Designing a nanobody against the putative aminoacrylate peracid reductase RutC

The target is the putative aminoacrylate peracid reductase RutC from Alphaproteobacteria.

Target sequence: MENRAFYPEKMQMPLGLYAHGVEVPEDAKLTFVAGQVGMDFGGNVPDDFEGQARNAWNNCLAVLEHNRLRVSDVVHVKHFITDAANMELYNMIRAEFLGENRPTSTLLIVAGLADPHFLVEVEMIAASTRKA

Starting nanobody, numbered sequentially along its chain: QVQLVESGGGLVQAGGSLRLSCAASGFTVSRFIMYWYRQAPGKEREWVAAIMPYSSSTEYADSVKGRFTISRDNAKNTVYLQMNSLKPEDTAVYYCYVLMADDYWGQGTQVTVSA

This is the structural model for those sequences.
């Protein structure tokens, strides 16, 4: 049994790039991707939002890649951005990384992240029954 | 569609150098982490190097640090692996890789290092 996205008929379809729910198989192994900020391998953070958002997503994907997971294994994403003015650009970037995949999602505009230079943070949960 | 095409492999003596190329199409290499992997005969595929988008910061497997350099030419949409001080244990098929919504592998290029 694979992860199953579902949309209760009595609810409106999602307004964004997510599913209302995802049912995970009983025997799936869960992988938790710690919140990723826009930091590169050398510890540098770009000044611009696009650079930080792409780094944050790529860092999440690097954690997935380490365990031979794919974006289709992601069942939940939390997105934290510090400025609503970046919402449209953020949604374009997340669409590029998500493709047709629709995990459950929480997107928040937050007062700040752990460092004032951080403009975005992305956290994920993946579930898979495949052996590594 | 996304394609990765490696080239530049060959036979080289220990201590020599090679430069591998990965020509990408269907996406922009500067927007994703780009990876080099390799697979020696009878072994599992192993990570070799990675390059971040934007800042172009890099990381390497311990076995190749100081000898290999990953780089990117955004105008050519191409990623490189400069391999110096080659050793027989570097003999493998080398693959370019990207994880996006789906994952993509190149066909690989053979590198053979003779003693």
């Amino acid at each position: 049994m694979e992860n199953r996205a579902f949309y209760p008929e009595k609810m409106q379809m999602p307004l964004g790039l997510y599913a209302h729910g995802v049912e995970v198989p009983e025997d799936a192994k869960l992988t938790f991707v710690a919140g990723q900020v826009g930091m590169d391998f050398g510890g540098n953070v770009p000044d611009d939002f696009e650079g930080q958002a792409r780094n944050a997503w790529n860092n999440c994907l690097a954690v997935l890649e380490h365990n031979r997971l794919r974006v289709s294994d992601v069942v939940h994403v939390k997105h934290f951005i510090t400025d609503a003015a970046n919402m449209e650009l953020y949604n374009m970037i997340r669409a590029e990384f998500l493709g047709e995949n629709r995990p459950t999602s929480t997107l928040l505009i937050v007062a700040g992240l752990a460092d004032p230079h951080f403009l975005v943070e992305v956290e994920m949960i993946a579930a898979s029954t495949r052996k590594a | 569609q996304v394609q990765l095409v490696e080239s530049g492999g060959g036979l080289v003596q220990a201590g020599g150098s090679l430069r591998l190329s990965c020509a990408a199409s269907g996406f922009t290499v500067s927007r994703f982490i780009m990876y080099w992997y390799r697979q020696a005969p009878g072994k599992e595929r192993e990570w070799v190097a990675a390059i971040m988008p934007y800042s172009s910061s890099t990381e390497y497997a311990d076995s190749v640090k100081g000898r290999f350099t990953i780089s990117r030419d955004n105008a050519k949409n191409t990623v490189y692996l400069q391999m110096n001080s080659l050793k027989p244990e570097d003999t493998a098929v080398y693959y370019c890789y990207v994880l996006m919504a789906d994952d993509y592998w190149g066909q690989g290029t053979q590198v053979t290092v003779s003693a």

All structures and binding outcomes here come from computation, and none has been measured.

1. What do F32L and S55D do to the starting design? Binder Phe32 in CDR1 rests against target Glu96 and Phe97, while Ser55 in CDR2 hydrogen-bonds to target Asp40. The mutant ranks far worse, so the starting sequence remains the working design. No reliable pose emerges, leaving the new contacts unknown. Placing a carboxylate beside Asp40 and losing an aromatic ring are both plausible causes.

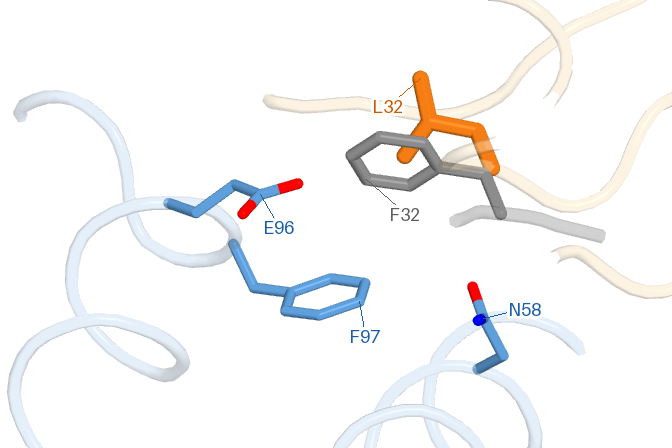
F32L is shown with target Asn58, Glu96 and Phe97, with the old side chain gray, the new one orange and target residues blue. These views use one predicted model apiece and draw its polar contacts as dashes; some don't hold up in repeat predictions, and the text doesn't count them.

2. How does R31H fare? Binder Arg31 in CDR1 forms a salt bridge with target Glu96 and a backbone hydrogen bond to Asn58, and lies against the target's Arg54. The change is predicted to strengthen binding and enters the working design. His31 keeps the backbone bond, and both touches and hydrogen-bonds to Arg54 and Glu96. A mostly neutral histidine probably relieves repulsion between the two arginines while still filling the site.

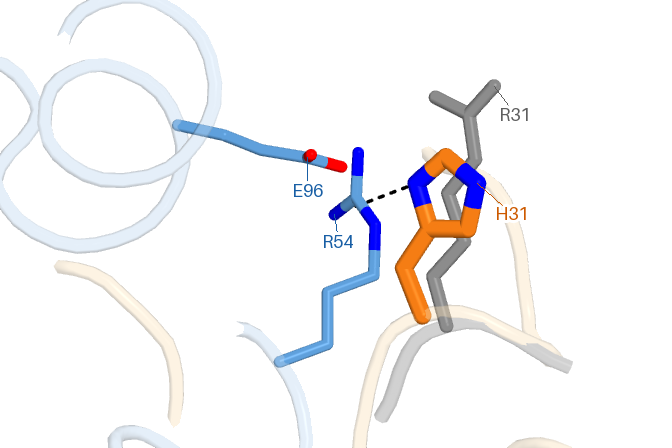
R31H is shown with target Arg54 and Glu96.

3. What follows from Y35T with Y97F? Binder Tyr35 in CDR1 and Tyr97 in CDR3 both lean on Glu65, in a target helix. The mutant ranks about the same and is not kept. Phe97 preserves its contact, Thr35 makes no lasting one, and binder Tyr54 loses its hydrogen bond to target Arg54. Neither the ring at 35 nor the hydroxyl at 97 appears essential.

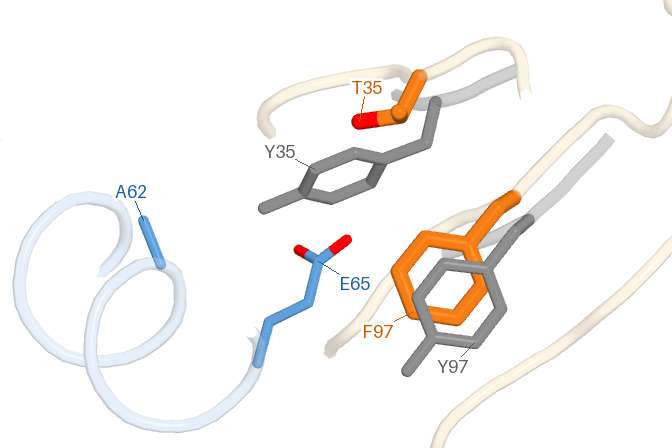
Y35T and Y97F are shown with target Ala62 and Glu65.

4. What happens with F32Y and P53G? Binder Phe32 lies against target Glu96 and Phe97, and Pro53 in CDR2 against target Asn58. This mutant outperforms the working design in silico, and both changes are carried forward. Tyr32 retains the ring contacts and adds a hydrogen bond to Glu96, while Gly53 only grazes Asn58. CDR2 also trades hydrogen bonds: Tyr54 moves from target Glu50 and Arg54 to Asp48, and Ser55 from target Asp40 to Asn55. The new hydroxyl, a more flexible loop, or both could be responsible.

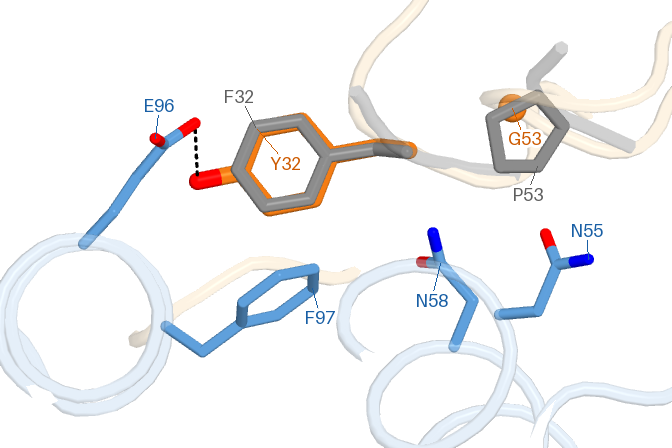
F32Y and P53G are shown with target Asn55, Asn58, Glu96 and Phe97.

5. How do S56D and M100F compare? Binder Ser56 in CDR2 has no persistent contact, and Met100 in CDR3 just brushes target Leu61 and Val71. The mutant is predicted to bind better and becomes the working design. Asp56 stays clear of the target, while Phe100 extends its light contacts to Glu96 and Phe97. Binder Ala101 gains a backbone-to-backbone hydrogen bond with target Phe97, Glu44 forms a salt bridge with target Arg68, and Ser55 returns to Asp40, although His31 loses its bond to Glu96. CDR3 may be better seated, but neither change can be credited alone.

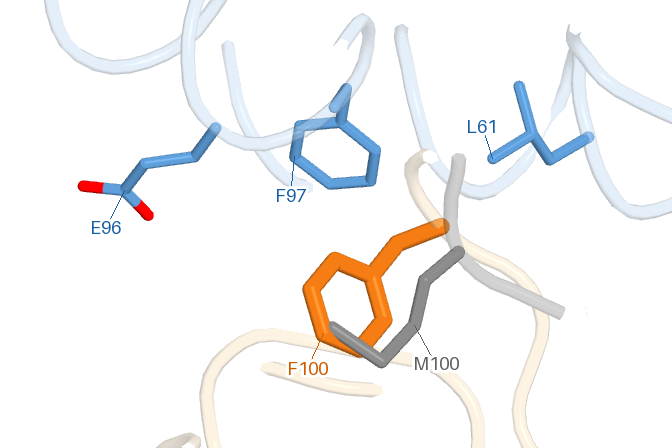
M100F is shown with target Leu61, Glu96 and Phe97.

6. What is the effect of S57L? Binder Ser57 in CDR2 sits against target Asp40 and Phe41 and hydrogen-bonds to the Phe41 backbone. The mutant scores far below the working design and is dropped. Leu57 touches the same residues but cannot make that bond. Binder Ala50 also loses Phe41, Tyr54 loses Glu50, and the Glu44 salt bridge disappears. This target loop seems to need a small polar partner.

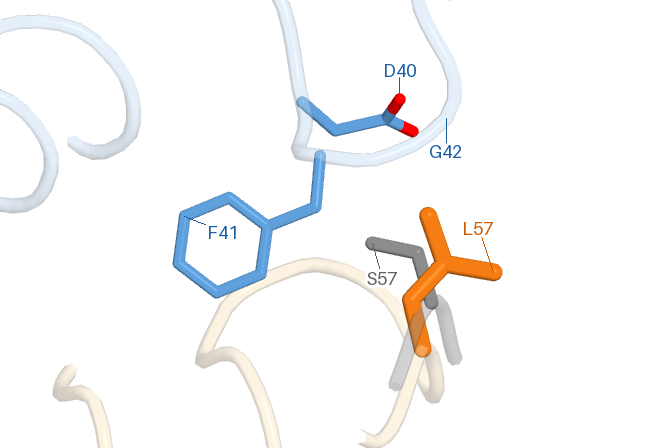
S57L is shown with target Asp40, Phe41 and Gly42.

7. What comes of Y54L with Y97H? Binder Tyr54 in CDR2 covers target Glu50, Gly51 and Arg54, and Tyr97 meets target Glu65. Predicted binding is essentially unchanged, and the working design stands. Leu54 only skims Gly51 and Arg54, whereas His97 maintains the Glu65 contact. The tyrosine at 54 therefore looks replaceable, and another flat ring apparently serves at 97.

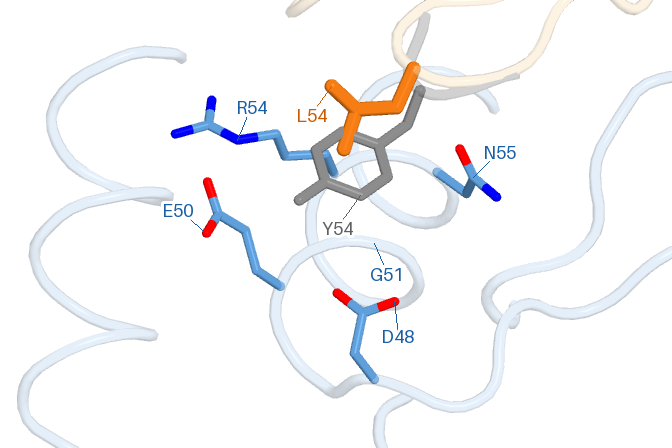
Y54L is shown with target Asp48, Glu50, Gly51, Arg54 and Asn55.

8. How about Y54P and S57N? Binder Tyr54 lies along the target helix at Glu50, Gly51 and Arg54, and Ser57 bonds to the backbone of target Phe41. The mutant underperforms in silico and is set aside. Pro54 makes only faint contacts, and Asn57 touches Phe41 without the hydrogen bond. Binder Ile33 and Ser55 lose their bonds to target Asn58 and Asp40, and Ala50 leaves Phe41. Losing the serine fits the S57L result, though proline may also distort the loop.

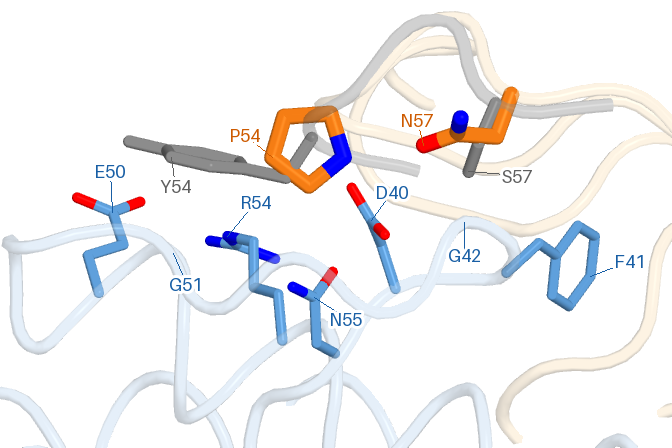
Y54P and S57N are shown with target Asp40, Phe41, Gly51, Arg54 and Asn55.

9. Where do H31S and Y54F lead? Binder His31 touches and hydrogen-bonds to target Arg54, which binder Tyr54 also contacts. The pair is predicted to weaken binding greatly and is not adopted. Ser31 keeps only the backbone bond to Asn58, and Phe54 lies against Asp48 and Gly51, so neither engages Arg54. The binder's Glu44 salt bridge and Ala101 bond to target Asn101 vanish, while Arg45 gains a backbone bond to target Arg68. Since leucine was tolerated at 54, losing the histidine is the likelier cause, though it is not isolated.

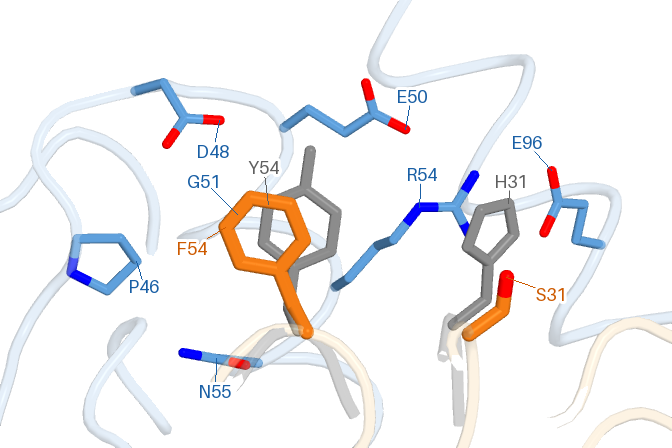
H31S and Y54F are shown with target Asp48, Gly51, Arg54 and Glu96.

10. What does D103G do? Binder Asp103 in CDR3 lies against target Arg70 and forms a salt bridge with it. The mutant ranks worse, so the aspartate stays. Gly103 makes no lasting contact, although binder Phe100 settles against target Phe97. The lost charge pair is the simplest explanation, and extra backbone freedom may add to the cost.

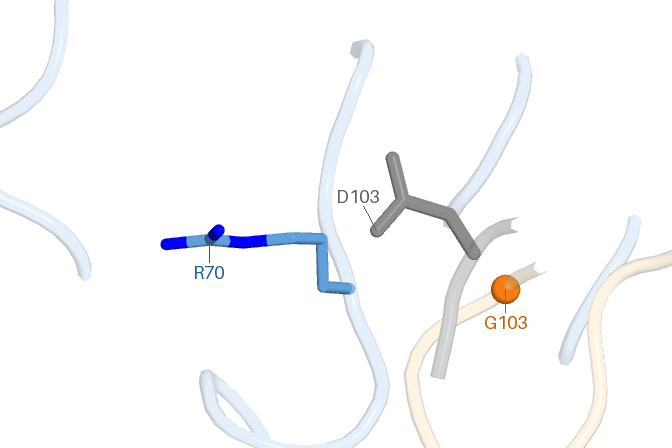
D103G is shown with target Arg70.

11. How does the design respond to I33H and T58L? Binder Ile33 in CDR1 contacts target Phe41 and Asn58, with a backbone hydrogen bond to the latter, while Thr58 in CDR2 only grazes Phe41. The mutant is predicted to bind far worse and is discarded. Both new residues keep their predecessors' contacts, and binder Leu99 and Phe100 gain target Val71 and Phe97. However, His31 loses its bond to Arg54 and Ser55 its bond to Asp40. A polar ring may fit poorly beside Phe41, but T58L could also contribute.

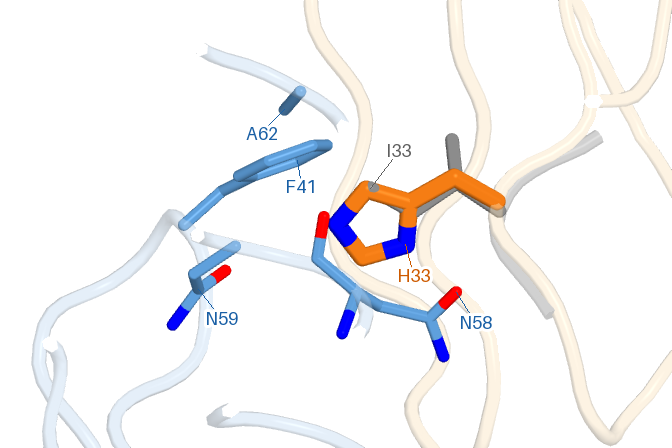
I33H is shown with target Phe41, Asn58, Asn59 and Ala62.

12. What if T58L is paired with Y97L? Binder Thr58 is at the fringe of target Phe41, and Tyr97 rests on target Glu65. This mutant ranks far below the working design, which is retained. Leu58 remains peripheral, and Leu97 hardly reaches Glu65. Binder Tyr35 also loses Glu65 and Ala101 its bond to Asn101, while Tyr32 gains contact with Glu96. Phenylalanine and histidine were tolerated at 97, suggesting that a ring matters. Yet both mutants containing T58L fare poorly, so the cause is unresolved.

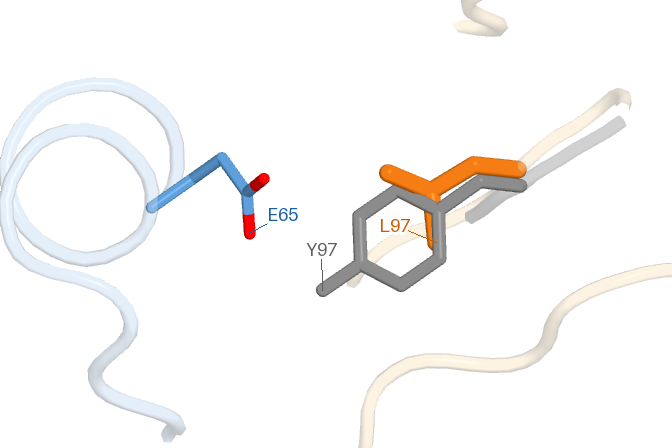
Y97L is shown with target Glu65.

13. What does I33R do alone? Binder Ile33 sits against target Phe41 and Asn58. The change is predicted to weaken binding sharply, and isoleucine stays. Arg33 keeps those contacts and the backbone bond, and also reaches Ala62. Binder Phe100 gains target Phe97, but Ser55 comes away from Asp40 entirely. A long, charged side chain probably crowds a site suited to a compact hydrophobic one, in line with the I33H mutant.

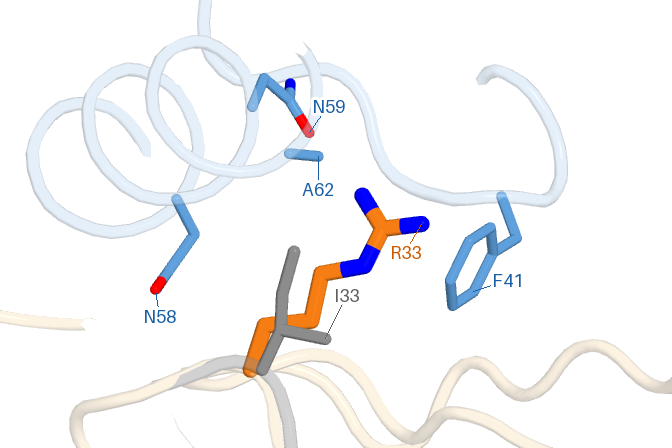
I33R is shown with target Phe41, Asn58, Asn59 and Ala62.

14. What results from Y97S and L99G? In CDR3, binder Tyr97 touches target Glu65, and Leu99 touches both Leu61 and Glu65. The mutant underperforms by a wide margin in silico and is not kept. Ser97 has no stable contact, and Gly99 scarcely meets Leu61. Binder Tyr32, Ile33 and Ser57 pick up new contacts, but Glu44 loses Arg68 and Ser55 loses Asp40. Removing two large side chains likely uncovers this face of the target helix, though their shares cannot be separated.

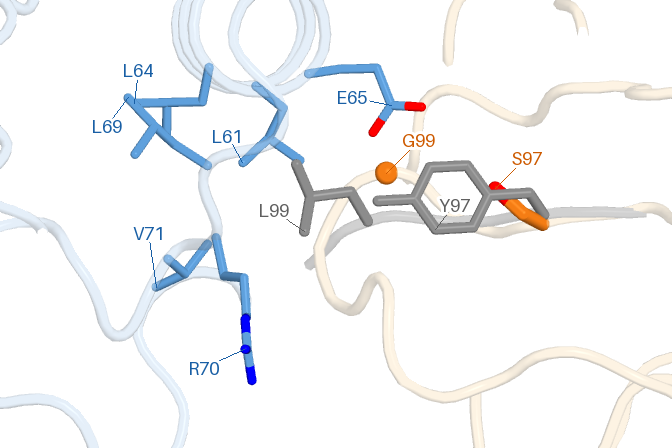
Y97S and L99G are shown with target Leu61, Leu64, Glu65 and Val71.

15. How does I51L fare? Binder Ile51 in CDR2 makes only glancing contact with target Phe41. The mutant scores about level with the working design, which stays as it is. Leu51 is just as peripheral, and binder Ser55 switches its hydrogen bond from target Asp40 to Asn55. Exchanging similar hydrophobic residues at this position seems to matter little.

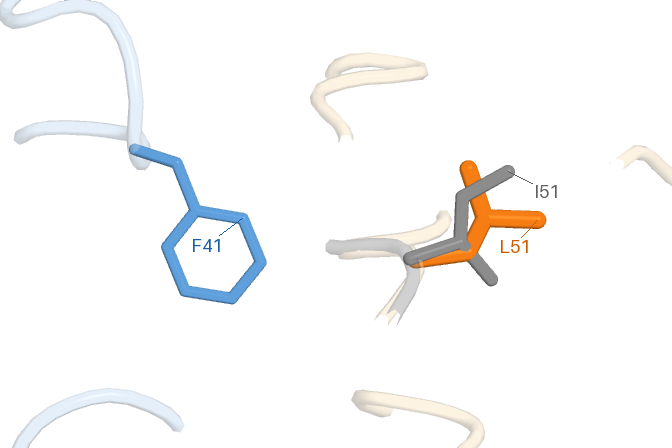
I51L is shown with target Phe41.

16. What happens with G53N and S55R? Binder Gly53 lightly touches target Asn55 and Asn58, and Ser55 hydrogen-bonds to target Asp40. The mutant is predicted to bind worse and is passed over. Asn53 gains a hydrogen bond to Asn55, but Arg55 finds no lasting partner, even though its charge complements Asp40. Arginine may be too long to replace the serine, or the loop may need glycine's flexibility.

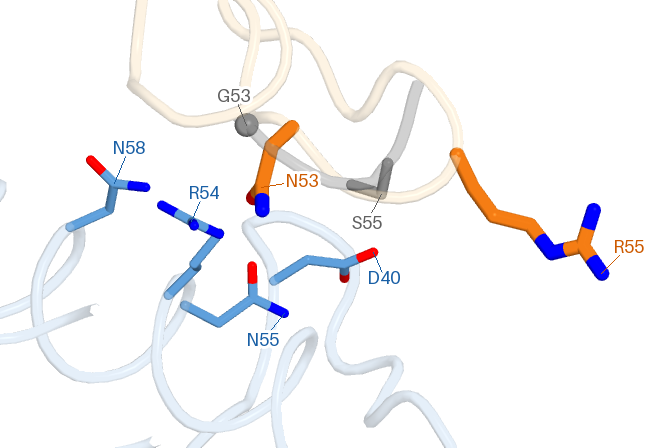
G53N and S55R are shown with target Asp40, Arg54, Asn55 and Asn58.

17. What about I51L together with Y54R? Binder Ile51 brushes target Phe41, and Tyr54 lies on target Glu50, Gly51 and Arg54. The ranking hardly moves, and neither change is adopted. Leu51 still only grazes Phe41, while the binder's new Arg54 touches Gly51 and forms a salt bridge with Asp48. Because I51L alone made little difference, this bridge appears roughly to offset the lost ring contacts.

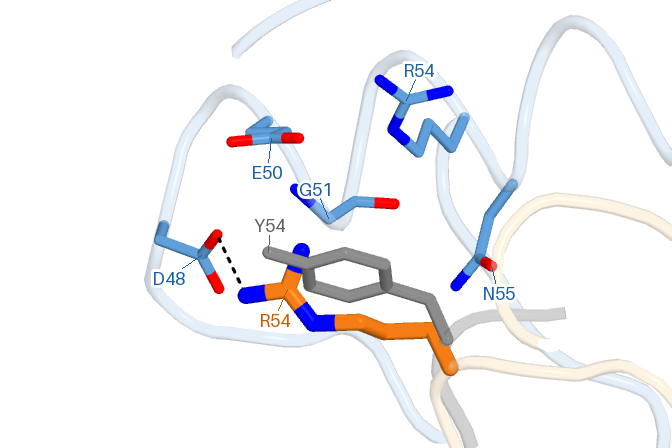
Y54R is shown with target Asp48, Glu50, Gly51, Arg54 and Asn55.

18. What is the effect of G53F and A101L? Binder Gly53 skims target Asn55 and Asn58, and the backbone of Ala101 in CDR3 hydrogen-bonds to target Phe97 and Asn101. The mutant ranks far worse and is not carried forward. Phe53 lies against target Arg54, while Leu101 touches Gly99 and bonds to the Val71 backbone instead. Binder His31 regains Glu96, but Tyr32 loses its bond to that residue, and the Glu44 salt bridge goes. Added bulk at either position may push the loops out of place.

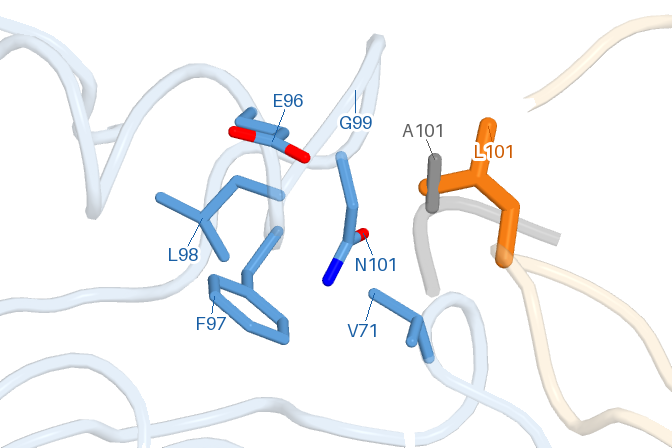
A101L is shown with target Val71, Glu96, Phe97, Gly99 and Asn101.

The best design overall is mutant 5, which carries R31H, F32Y, P53G, S56D and M100F. It ranks far better than the start, and its interface is predicted with confidence.

Final sequence: QVQLVESGGGLVQAGGSLRLSCAASGFTVSHYIMYWYRQAPGKEREWVAAIMGYSDSTEYADSVKGRFTISRDNAKNTVYLQMNSLKPEDTAVYYCYVLFADDYWGQGTQVTVSA

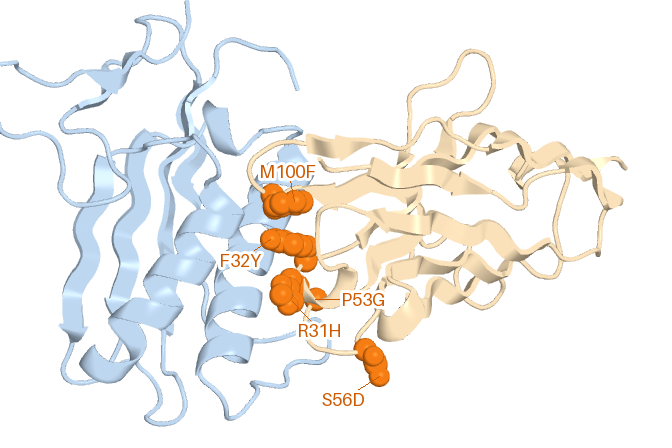
The final complex is shown with the target pale blue, the binder pale orange and the side chains that differ from the start as orange spheres.

What does this target want from a binder? In CDR1, the predictions favor histidine over arginine at 31 beside target Arg54, and compact, hydrophobic isoleucine at 33 against target Phe41 and Asn58. Tyrosine at 32 suits target Glu96 and Phe97, although it was introduced together with glycine at 53.

In CDR2, they favor small hydroxyl side chains facing the target's Asp40–Phe41 loop, most clearly Ser57 and more tentatively Ser55. Binder Met52 also covers this loop but was never varied. Position 51 accepts leucine, and 54 accepts leucine or arginine, without predicted gain.

In CDR3, the predictions favor an acid at 103 for target Arg70. Paired changes also point to a ring at 97 and leucine at 99 over target Glu65 and Leu61, phenylalanine at 100, and a small residue at 101 whose backbone can meet target Phe97.

The clearest changes to avoid are arginine at 33, leucine at 57 and glycine at 103. Leucine at 58, a charge at 55, serine at 31 and bulk at 53 or 101 are also suspect, though each was tested only alongside another change.